Fitting a nanobody to a stress-response A/B barrel protein

How does a binder grip a surface that mixes greasy side chains, acidic groups and exposed backbone? This site, on a stress-response A/B barrel domain-containing protein, runs from a loop across neighbouring strands to the start of a helix. Its nonpolar patches need covering, while any polar group that loses its water needs a new partner. All structures and binding effects here come from computer prediction, not from experiments.

Target: MIKHIVFFKLKDRAPEKVQETVAVLRNMEGKIPQLLSIEVGADIIRSERSFDIALVTVVASLDDLQAYQVHPEHKKVIAHINEVKEVSYAVDYEI

Starting nanobody: QVQLQESGGGLVQAGGSLRLSCAASAANLPFYRMGWYRQAPGKERAAAAAAYENQVVTAADSVKGRFTISRDNAKNTVYLQMNSLKPEDTAVYYCAAILSPSLSEVYWGQGTQVTVSS

Computed backbone of the complex, before any changes:
């Protein structure tokens, strides 16, 4: 299984904007067969090194990771994220 | 300790049908997600279909319209109705269950072989 983790920092970091983006990410839940699990969290520390949002997902394989990334529901989410994010970073590892 | 038991696999001609069942060892345990995965020869394990506790279902594009997943929460059992089977559906089919979306732990069955001959 693959754990896919993405951190986002938003252009507008107001708590309401962060929560709007969290809701957009959570909207993938139940819609993507390759997505074994999804967890979305807003950062609570808000330090200089903090990002705003963590997306933590699990898929069964690299093939399922690819299928998730091109899924229409994921594409809708990415279109929104690209409008609001300042930067994102990702880590992928086997579990 | 959760155990998953698949049944219903076998040999079938192309265009035929099979019904798979997967029962969890603990009845009434509220699994967040129960689903079916398949592993074809030389391929990685890939999602086929999933059913959530609230009865929302999803299916991979490769099986949409042919495979129907359903779930009986009282029995902690998930079913996969496979119609219009093709040789490319030949695989070991695994049941998978998740208790909570915040946990990374996935429970897997031992698998059941489905073979579709042309």
């Amino acid at each position: 299984m693959i754990k896919h983790i993405v951190f986002f920092k938003l252009k507008d970091r107001a708590p309401e904007k962060v929560q709007e983006t969290v809701a957009v990410l959570r909207n993938m839940e139940g819609k993507i067969p390759q997505l074994l699990s999804i967890e979305v969290g807003a950062d609570i520390i808000r330090s200089e090194r903090s990002f705003d949002i963590a997306l933590v997902t699990v898929v069964a394989s690299l093939d399922d990771l690819q299928a998730y990334q091109v899924h229409p529901e994921h594409k809708k989410v990415i279109a929104h994220i690209n409008e609001v994010k300042e930067v994102s970073y990702a880590v992928d590892y086997e579990i | 300790q959760v155990q998953l038991q698949e049944s219903g696999g076998g040999l079938v001609q192309a265009g035929g049908s099979l019904r798979l069942s997967c029962a969890a060892s603990a009845a009434n345990l509220p699994f967040y997600r129960m689903g079916w995965y398949r592993q074809a020869p030389g391929k990685e394990r890939a999602a086929a279909a999933a059913a959530y506790e609230n009865q929302v279902v999803t299916a991979a594009d490769s099986v949409k319209g042919r495979f129907t997943i359903s779930r009986d929460n009282a029995k902690n059992t998930v079913y996969l109705q496979m119609n219009s089977l093709k040789p490319e559906d030949t695989a070991v089919y695994y049941c998978a269950a998740i208790l909570s979306p915040s946990l990374s732990e996935v429970y897997w069955g031992q698998g059941t072989q489905v073979t579709v001959s042309s």

Numbering is sequential along each chain, not by an antibody scheme. Target residues are always labelled "target"; all others belong to the nanobody. At the outset, CDR1 and CDR2 face the loop around target G30 and P33, CDR3 lies near target L36 and M1, and the framework reaches target A60 to D64. Each mutant is compared with the parent, the best design so far.

1. Compared with the parent, does Y52→L/A59→F/P101→M bind the target better? Prediction: no, it is far worse. In CDR2, Y52 rests on target G30 and A59 grazes target P33, while P101 in CDR3 skims target S37 and I38. The mutant has no reliable pose. Glycine leaves backbone open to a flat ring, which leucine may cover poorly, but any of these swaps could be responsible.

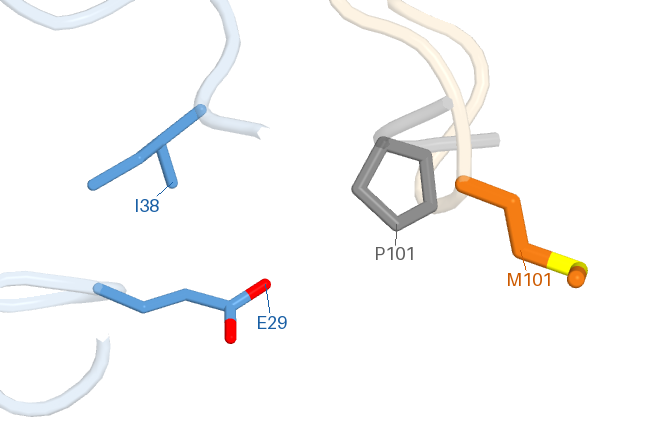
P101→M near target E29 and I38, overlaid on the parent's pose, with the old side chain gray, the new one orange and target residues blue. The close-ups each come from a single predicted structure, whose polar contacts are dashed; the discussion ignores those that don't recur across predictions.

2. Gain, loss or no change from R33→L/V106→S? Prediction: a large loss. R33 in CDR1 hydrogen-bonds to the backbone of target P33 and lies against target L36, and V106 in CDR3 touches target M1. No dependable complex emerges. Leucine's side chain cannot donate that bond and serine offers little nonpolar surface, so both swaps are plausible causes.

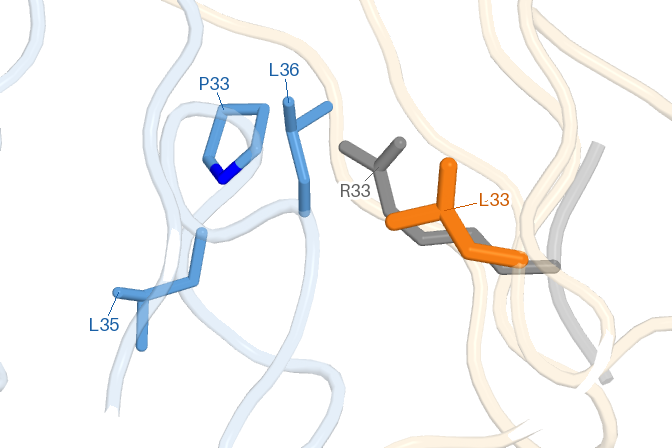
R33→L beside target P33, L35 and L36.

3. For R33→N/T58→M/P101→N, which way does binding move? Prediction: sharply downward. The mutant cannot be placed with confidence. Asparagine can donate hydrogen bonds but probably lacks the reach of R33. In CDR2, the compact T58 sits against target P33, where a long methionine may fit badly. The part played by P101→N is unknown.

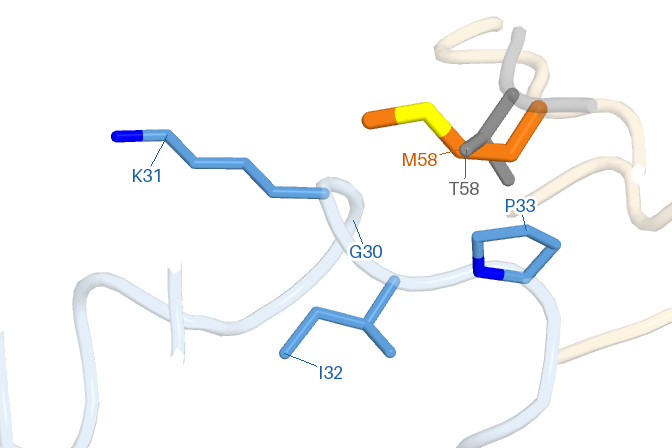
T58→M beside target G30, K31, I32 and P33.

4. Should we expect T58→S/P101→S to boost binding? Prediction: no, expect a steep decline. Serine keeps the hydroxyl of T58 but drops a methyl group that may help it nestle against target P33. Replacing P101 also loosens the CDR3 backbone. With the docking now uncertain, these effects cannot be separated.

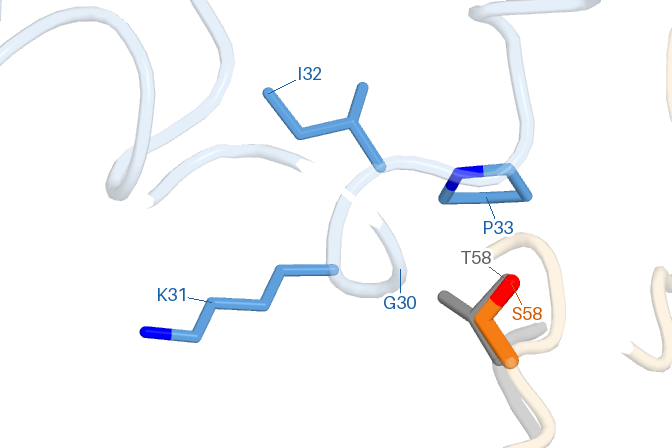
T58→S with target residues G30 to P33.

5. Does Y52→D/S104→K improve on the parent? Prediction: no, binding is much poorer. Aspartate replaces the ring on target G30 with a small charged group, which could be costly to bury near the acidic target E29. S104 in CDR3 only brushes target K3, and without a trustworthy pose we cannot tell what lysine does there.

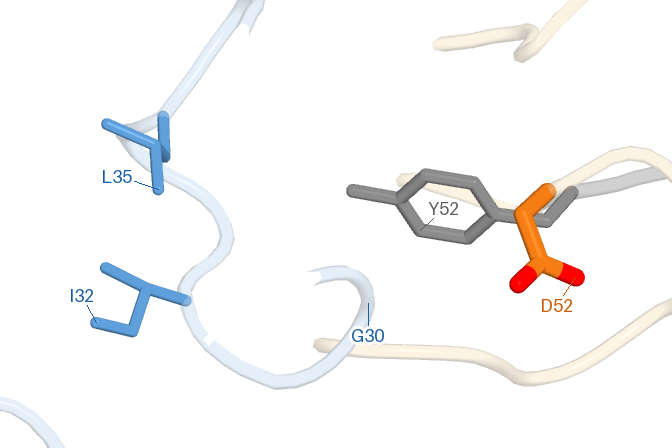
Y52→D near target G30, I32 and L35, overlaid on the parent's pose.

6. Gain, loss or no change from Y52→S/V56→N/A59→F? Prediction: a heavy loss. Y52 and V56 together cover target G30 from CDR2. Making both polar, and one much smaller, probably strips away that cover, while phenylalanine adds bulk near target P33. The mutant finds no convincing position.

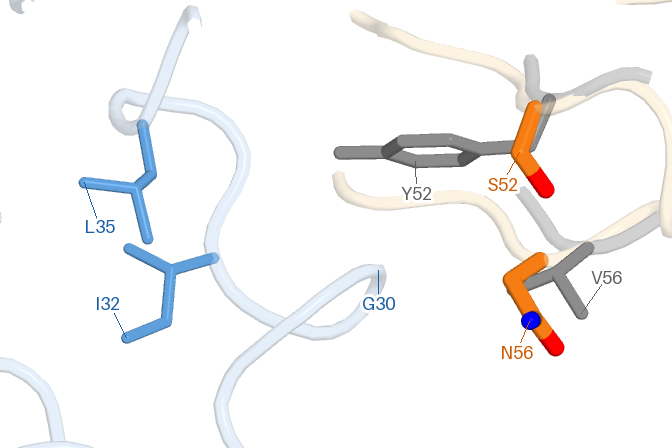
Y52→S/V56→N near target G30, I32 and L35, overlaid on the parent's pose.

7. In which direction does P30→R/Y52→W/S104→D shift binding? Prediction: far downward. P30 in CDR1 has no lasting target contact, though its rigid ring may shape the loop. Tryptophan keeps an aromatic face for target G30 but changes its outline, and aspartate adds a charge to CDR3. The pose is too uncertain to show which matters.

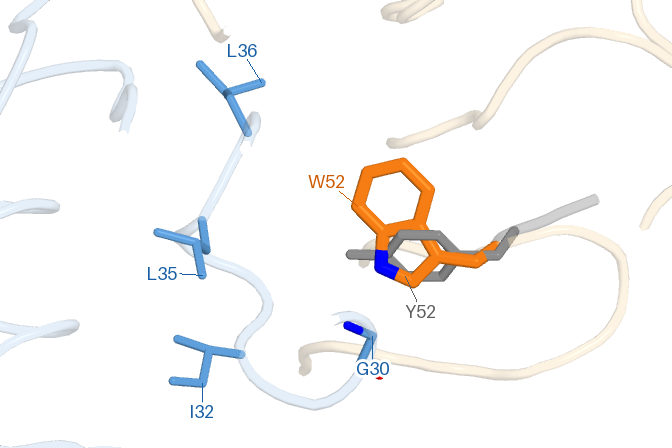
Y52→W near target G30, I32, L35 and L36, overlaid on the parent's pose.

8. Is P101→S/L103→P likely to boost binding? Prediction: yes, a boost is likely. S101 gives up the faint contact of P101 with target S37 and I38, and P103 grazes target S37 just as leucine did. The contacts do not explain the gain, although moving the proline may favor a better CDR3 shape. P101→S also appeared in mutant 4, so it is evidently tolerable in the right company. This mutant becomes the parent.

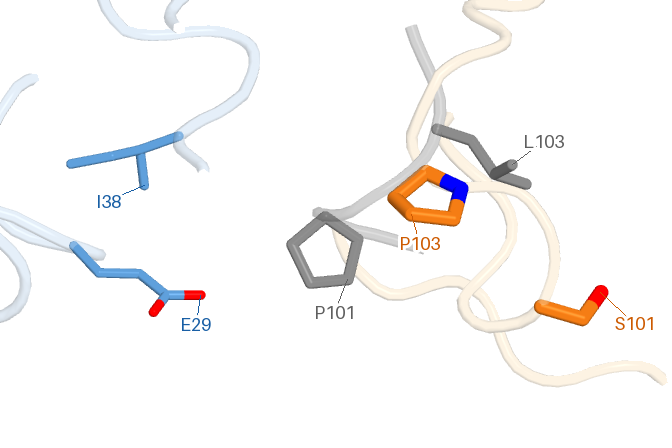
L103→P/P101→S with target E29 and I38.

9. Against this parent, does T58→N/S100→K/E105→L bind better? Prediction: no, it falls far behind. Here T58 hydrogen-bonds to the backbone of target K31 as well as touching target P33, and asparagine changes that geometry. S100 and E105 in CDR3 make no consistent contact, but their swaps leave the loop more positive. No credible pose results.

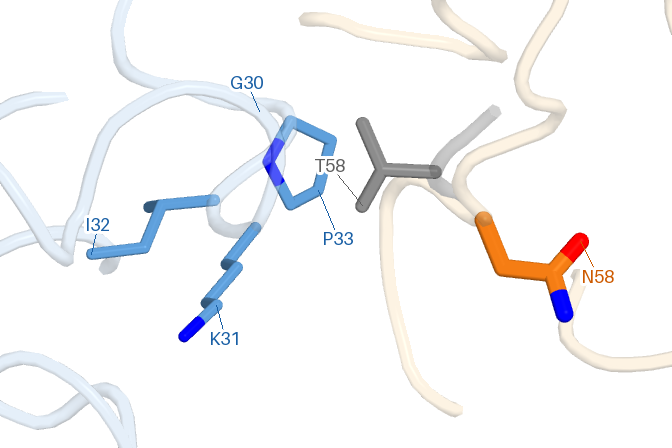
T58→N near target G30 to P33, overlaid on the parent's pose.

10. Gain, loss or no change from Q55→G/T58→N/S100→K? Prediction: a large loss. Q55 in CDR2 does not hold on to the target, though glycine could make its loop floppier. The placement is again unreliable. Suspicion falls on T58→N and S100→K, both shared with mutant 9, but neither is tested alone.

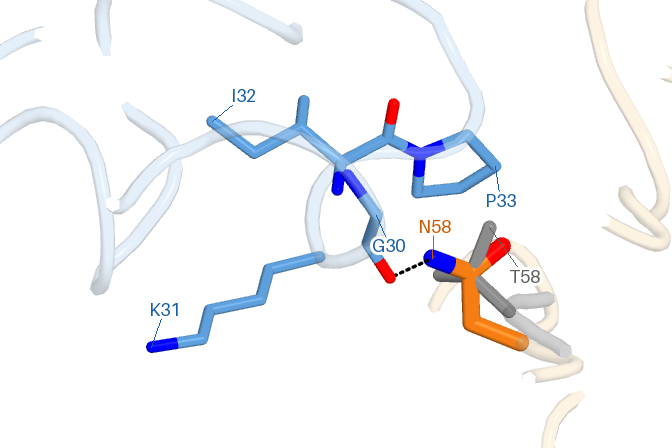
T58→N facing target G30, K31, I32 and P33.

11. For V57→T/I98→V/S104→K, which way does binding go? Prediction: upward. In CDR3, V98 settles against target L36, which I98 only skims in the parent, and K104 reaches target S37, where serine had no stable contact. T57 in CDR2 grazes target G30 as valine did. Elsewhere, R33 adds a hydrogen bond to the backbone of target L35, and framework W108 meets target A60. A shorter residue at 98 and a longer one at 104 may seat CDR3 better on the strand. All these swaps pass into the new parent.

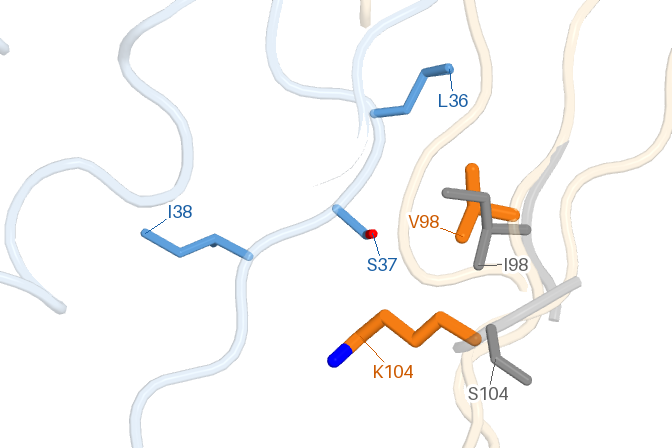
I98→V/S104→K beside target L36, S37 and I38.

12. Should we expect a boost from Y52→L/T58→Y/V98→M? Prediction: no, expect a severe drop. The mutant loses the ring over target G30, puts a bulky ring where T58 meets target K31 and P33, and lengthens the side chain against target L36. Crowding is a reasonable guess, but there is no firm pose to confirm it.

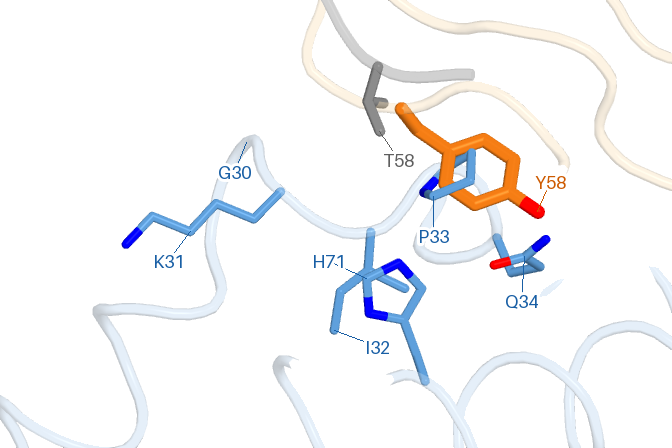
T58→Y near target G30 to Q34 and H71, overlaid on the parent's pose.

13. Does P30→R/T58→N/K104→S bind better than the parent? Prediction: no, it is much weaker. The swaps remove a CDR1 proline, replace the threonine bonded to target K31, and shorten the side chain lying on target S37. Several parts of the interface may be disturbed at once, and the complex is left poorly defined.

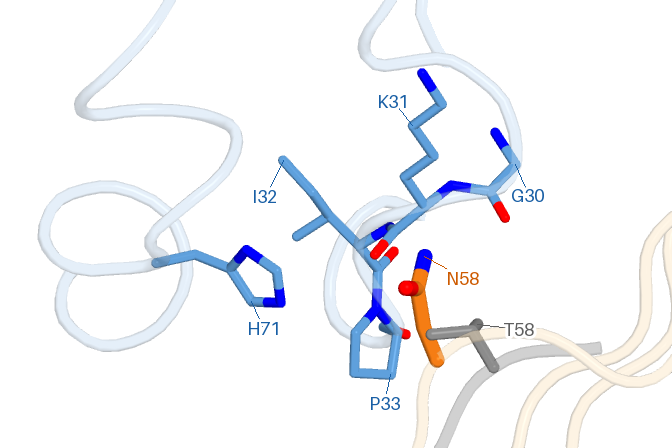
T58→N near target G30 to P33 and H71, overlaid on the parent's pose.

14. Gain, loss or no change from T58→N/S102→R/K104→S? Prediction: a loss. N58 still touches target P33, but its backbone partner is target G30 rather than K31. S104 only brushes target S37 and E39, and R102 in CDR3, like the serine before it, finds no regular partner. New hydrogen bonds, from framework Y37 to the backbone of target P33 and from the P103 backbone to target S37, do not compensate, nor does V106 meeting target L36. The milder result than in mutant 13 suggests that arginine is less welcome at 30 than at 102.

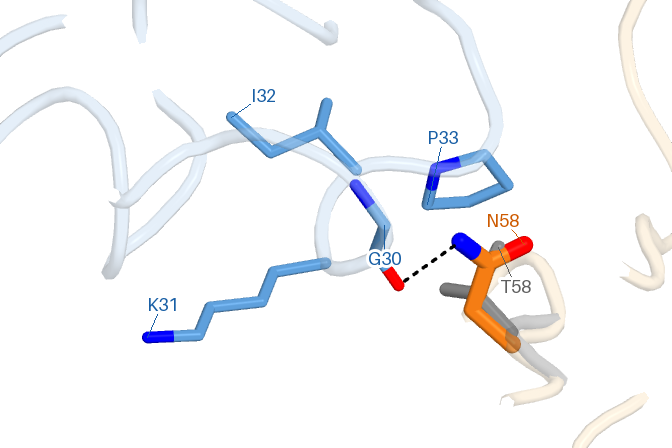
T58→N alongside target G30, K31, I32 and P33.

15. Which way does Y32→H/V98→A/K104→M move binding? Prediction: upward. M104 spreads over target S37, I38, E39 and V56, whereas lysine rested only on target S37. A flexible, uncharged side chain probably suits this partly nonpolar strand surface. H32 in CDR1 keeps tyrosine's hydrogen bond and packing with target E29. A98 leaves target L36 and just skims target S37, while V106 picks up target L36. Y52 also reaches target E29, and the P103 backbone bonds to target S37, though T58 loses its bond to target K31 and W108 leaves target A60. M104 is the most visible contributor, but the swaps share the credit and together make the new parent.

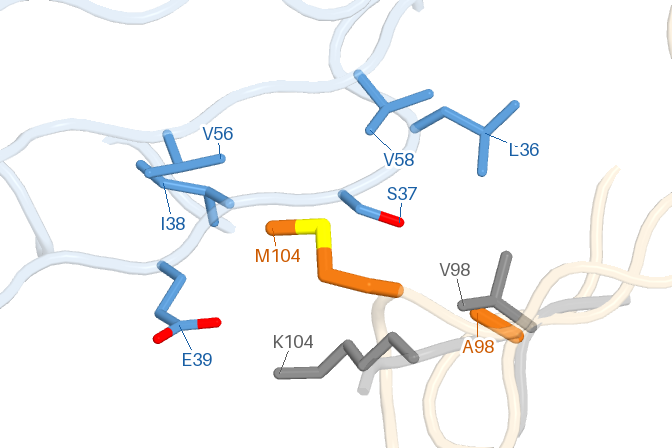
K104→M/V98→A with target L36 to E39, V56 and V58.

16. Is Y52→W/T58→N/A98→V likely to boost binding? Prediction: no, expect a decline. W52 stays on target G30 but loses target E29. N58 bonds to the backbone of target G30 and touches target K31 and P33, while V98 merely grazes target L36 and S37. Y37 gains a bond to the backbone of target P33, but M104 slips off target V56 and framework E44 stops packing against target D63. As in mutant 14, added hydrogen bonds may come at the expense of fit elsewhere.

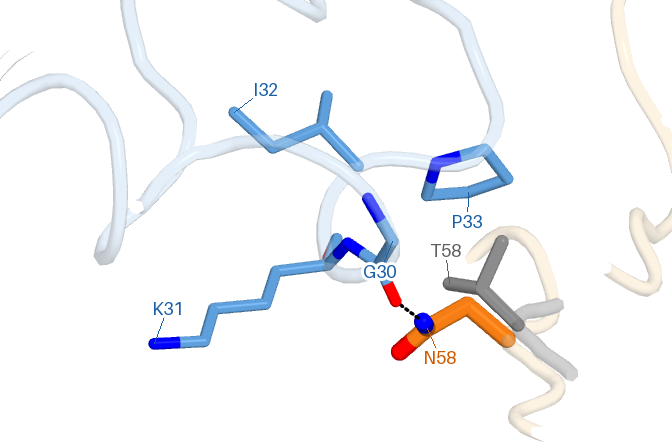
T58→N next to target G30, K31, I32 and P33.

17. Compared with the parent, is binding improved by H32→Y/Y52→W/P103→S? Prediction: no, it deteriorates greatly. No well-defined pose remains. Tyrosine at 32 served earlier parents and tryptophan at 52 docked in mutant 16, but together they might crowd target E29. Alternatively, losing P103 may relax the backbone that bonds to target S37.

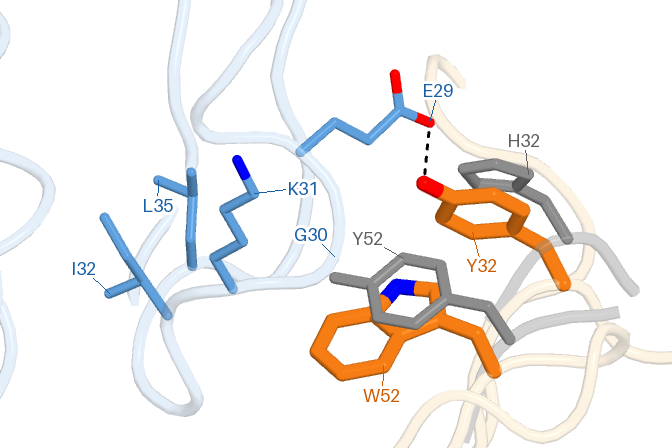
Y52→W/H32→Y near target E29 to I32 and L35.

18. Gain, loss or no change from R33→T/T57→E/T58→A? Prediction: a major loss. Threonine is probably too short to replace the bonds from R33 to the backbone of target P33 and L35. Alanine offers target P33 less surface than T58, and glutamate brings a charge close to target G30. The mutant's position cannot be trusted, so the blame stays shared.

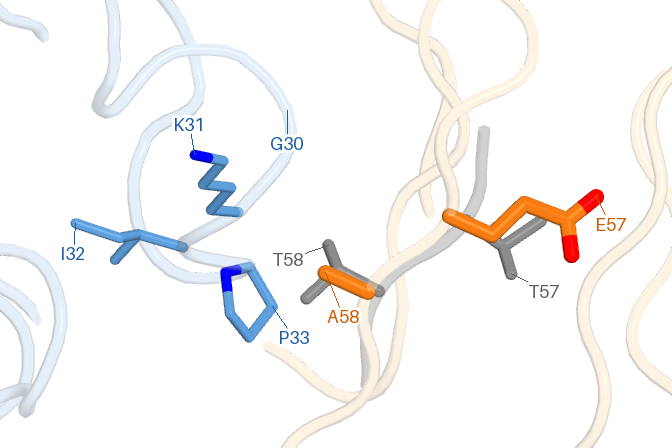
T58→A/T57→E beside target G30 to P33.

19. For T57→N/T58→E/P103→E, in which direction does binding move? Prediction: steeply downward. N57 alters a marginal contact with target G30, E58 sets a charge beside the nonpolar ring of target P33, and E103 removes the proline facing target S37. Extra negative charge may suit this acidic site poorly, though no secure pose is available to check.

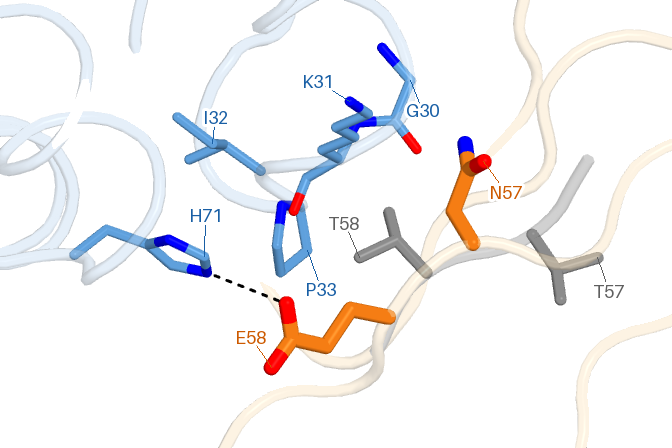
T58→E/T57→N near target G30 to P33 and H71, overlaid on the parent's pose.

The best design overall is mutant 15, which carries Y32→H/V57→T/I98→A/P101→S/L103→P/S104→M relative to the start. It is predicted to bind far better than the starting nanobody, with a confidently modelled interface.

Final nanobody: QVQLQESGGGLVQAGGSLRLSCAASAANLPFHRMGWYRQAPGKERAAAAAAYENQVTTAADSVKGRFTISRDNAKNTVYLQMNSLKPEDTAVYYCAAALSSSPMEVYWGQGTQVTVSS

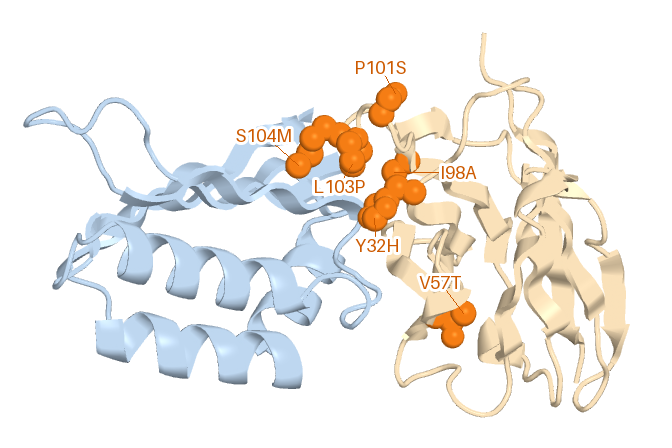
The whole final complex, with the target pale blue, the binder pale orange and side chains that differ from the start as orange spheres.

What does this target want from a binder? Along the loop from target E29 to L35, the predictions favor a hydrogen-bonding ring at 32, histidine or tyrosine, and the long reach of R33 to the target backbone. They also favor Y52 and V56 covering target G30, with the compact T58 against target P33. Every mutant that replaces R33, Y52 or T58 fares worse, although always alongside other swaps.

On the strands, the predictions favor a small nonpolar residue at 98, proline at 103 and a long side chain at 104, with methionine making the broadest contact. V106 and W108 supply nonpolar cover for target M1 and L36. The framework completes the modelled interface, though it is never varied: Y37 lies on target L36 and A60, and E44, R45 and A47 make hydrogen bonds involving backbone along target S61 to D64.

The predictions argue against shortening R33, reshaping the CDR2 residues that cover the target loop, or adding acidic groups around them. They also caution against trading away close packing for extra hydrogen bonds.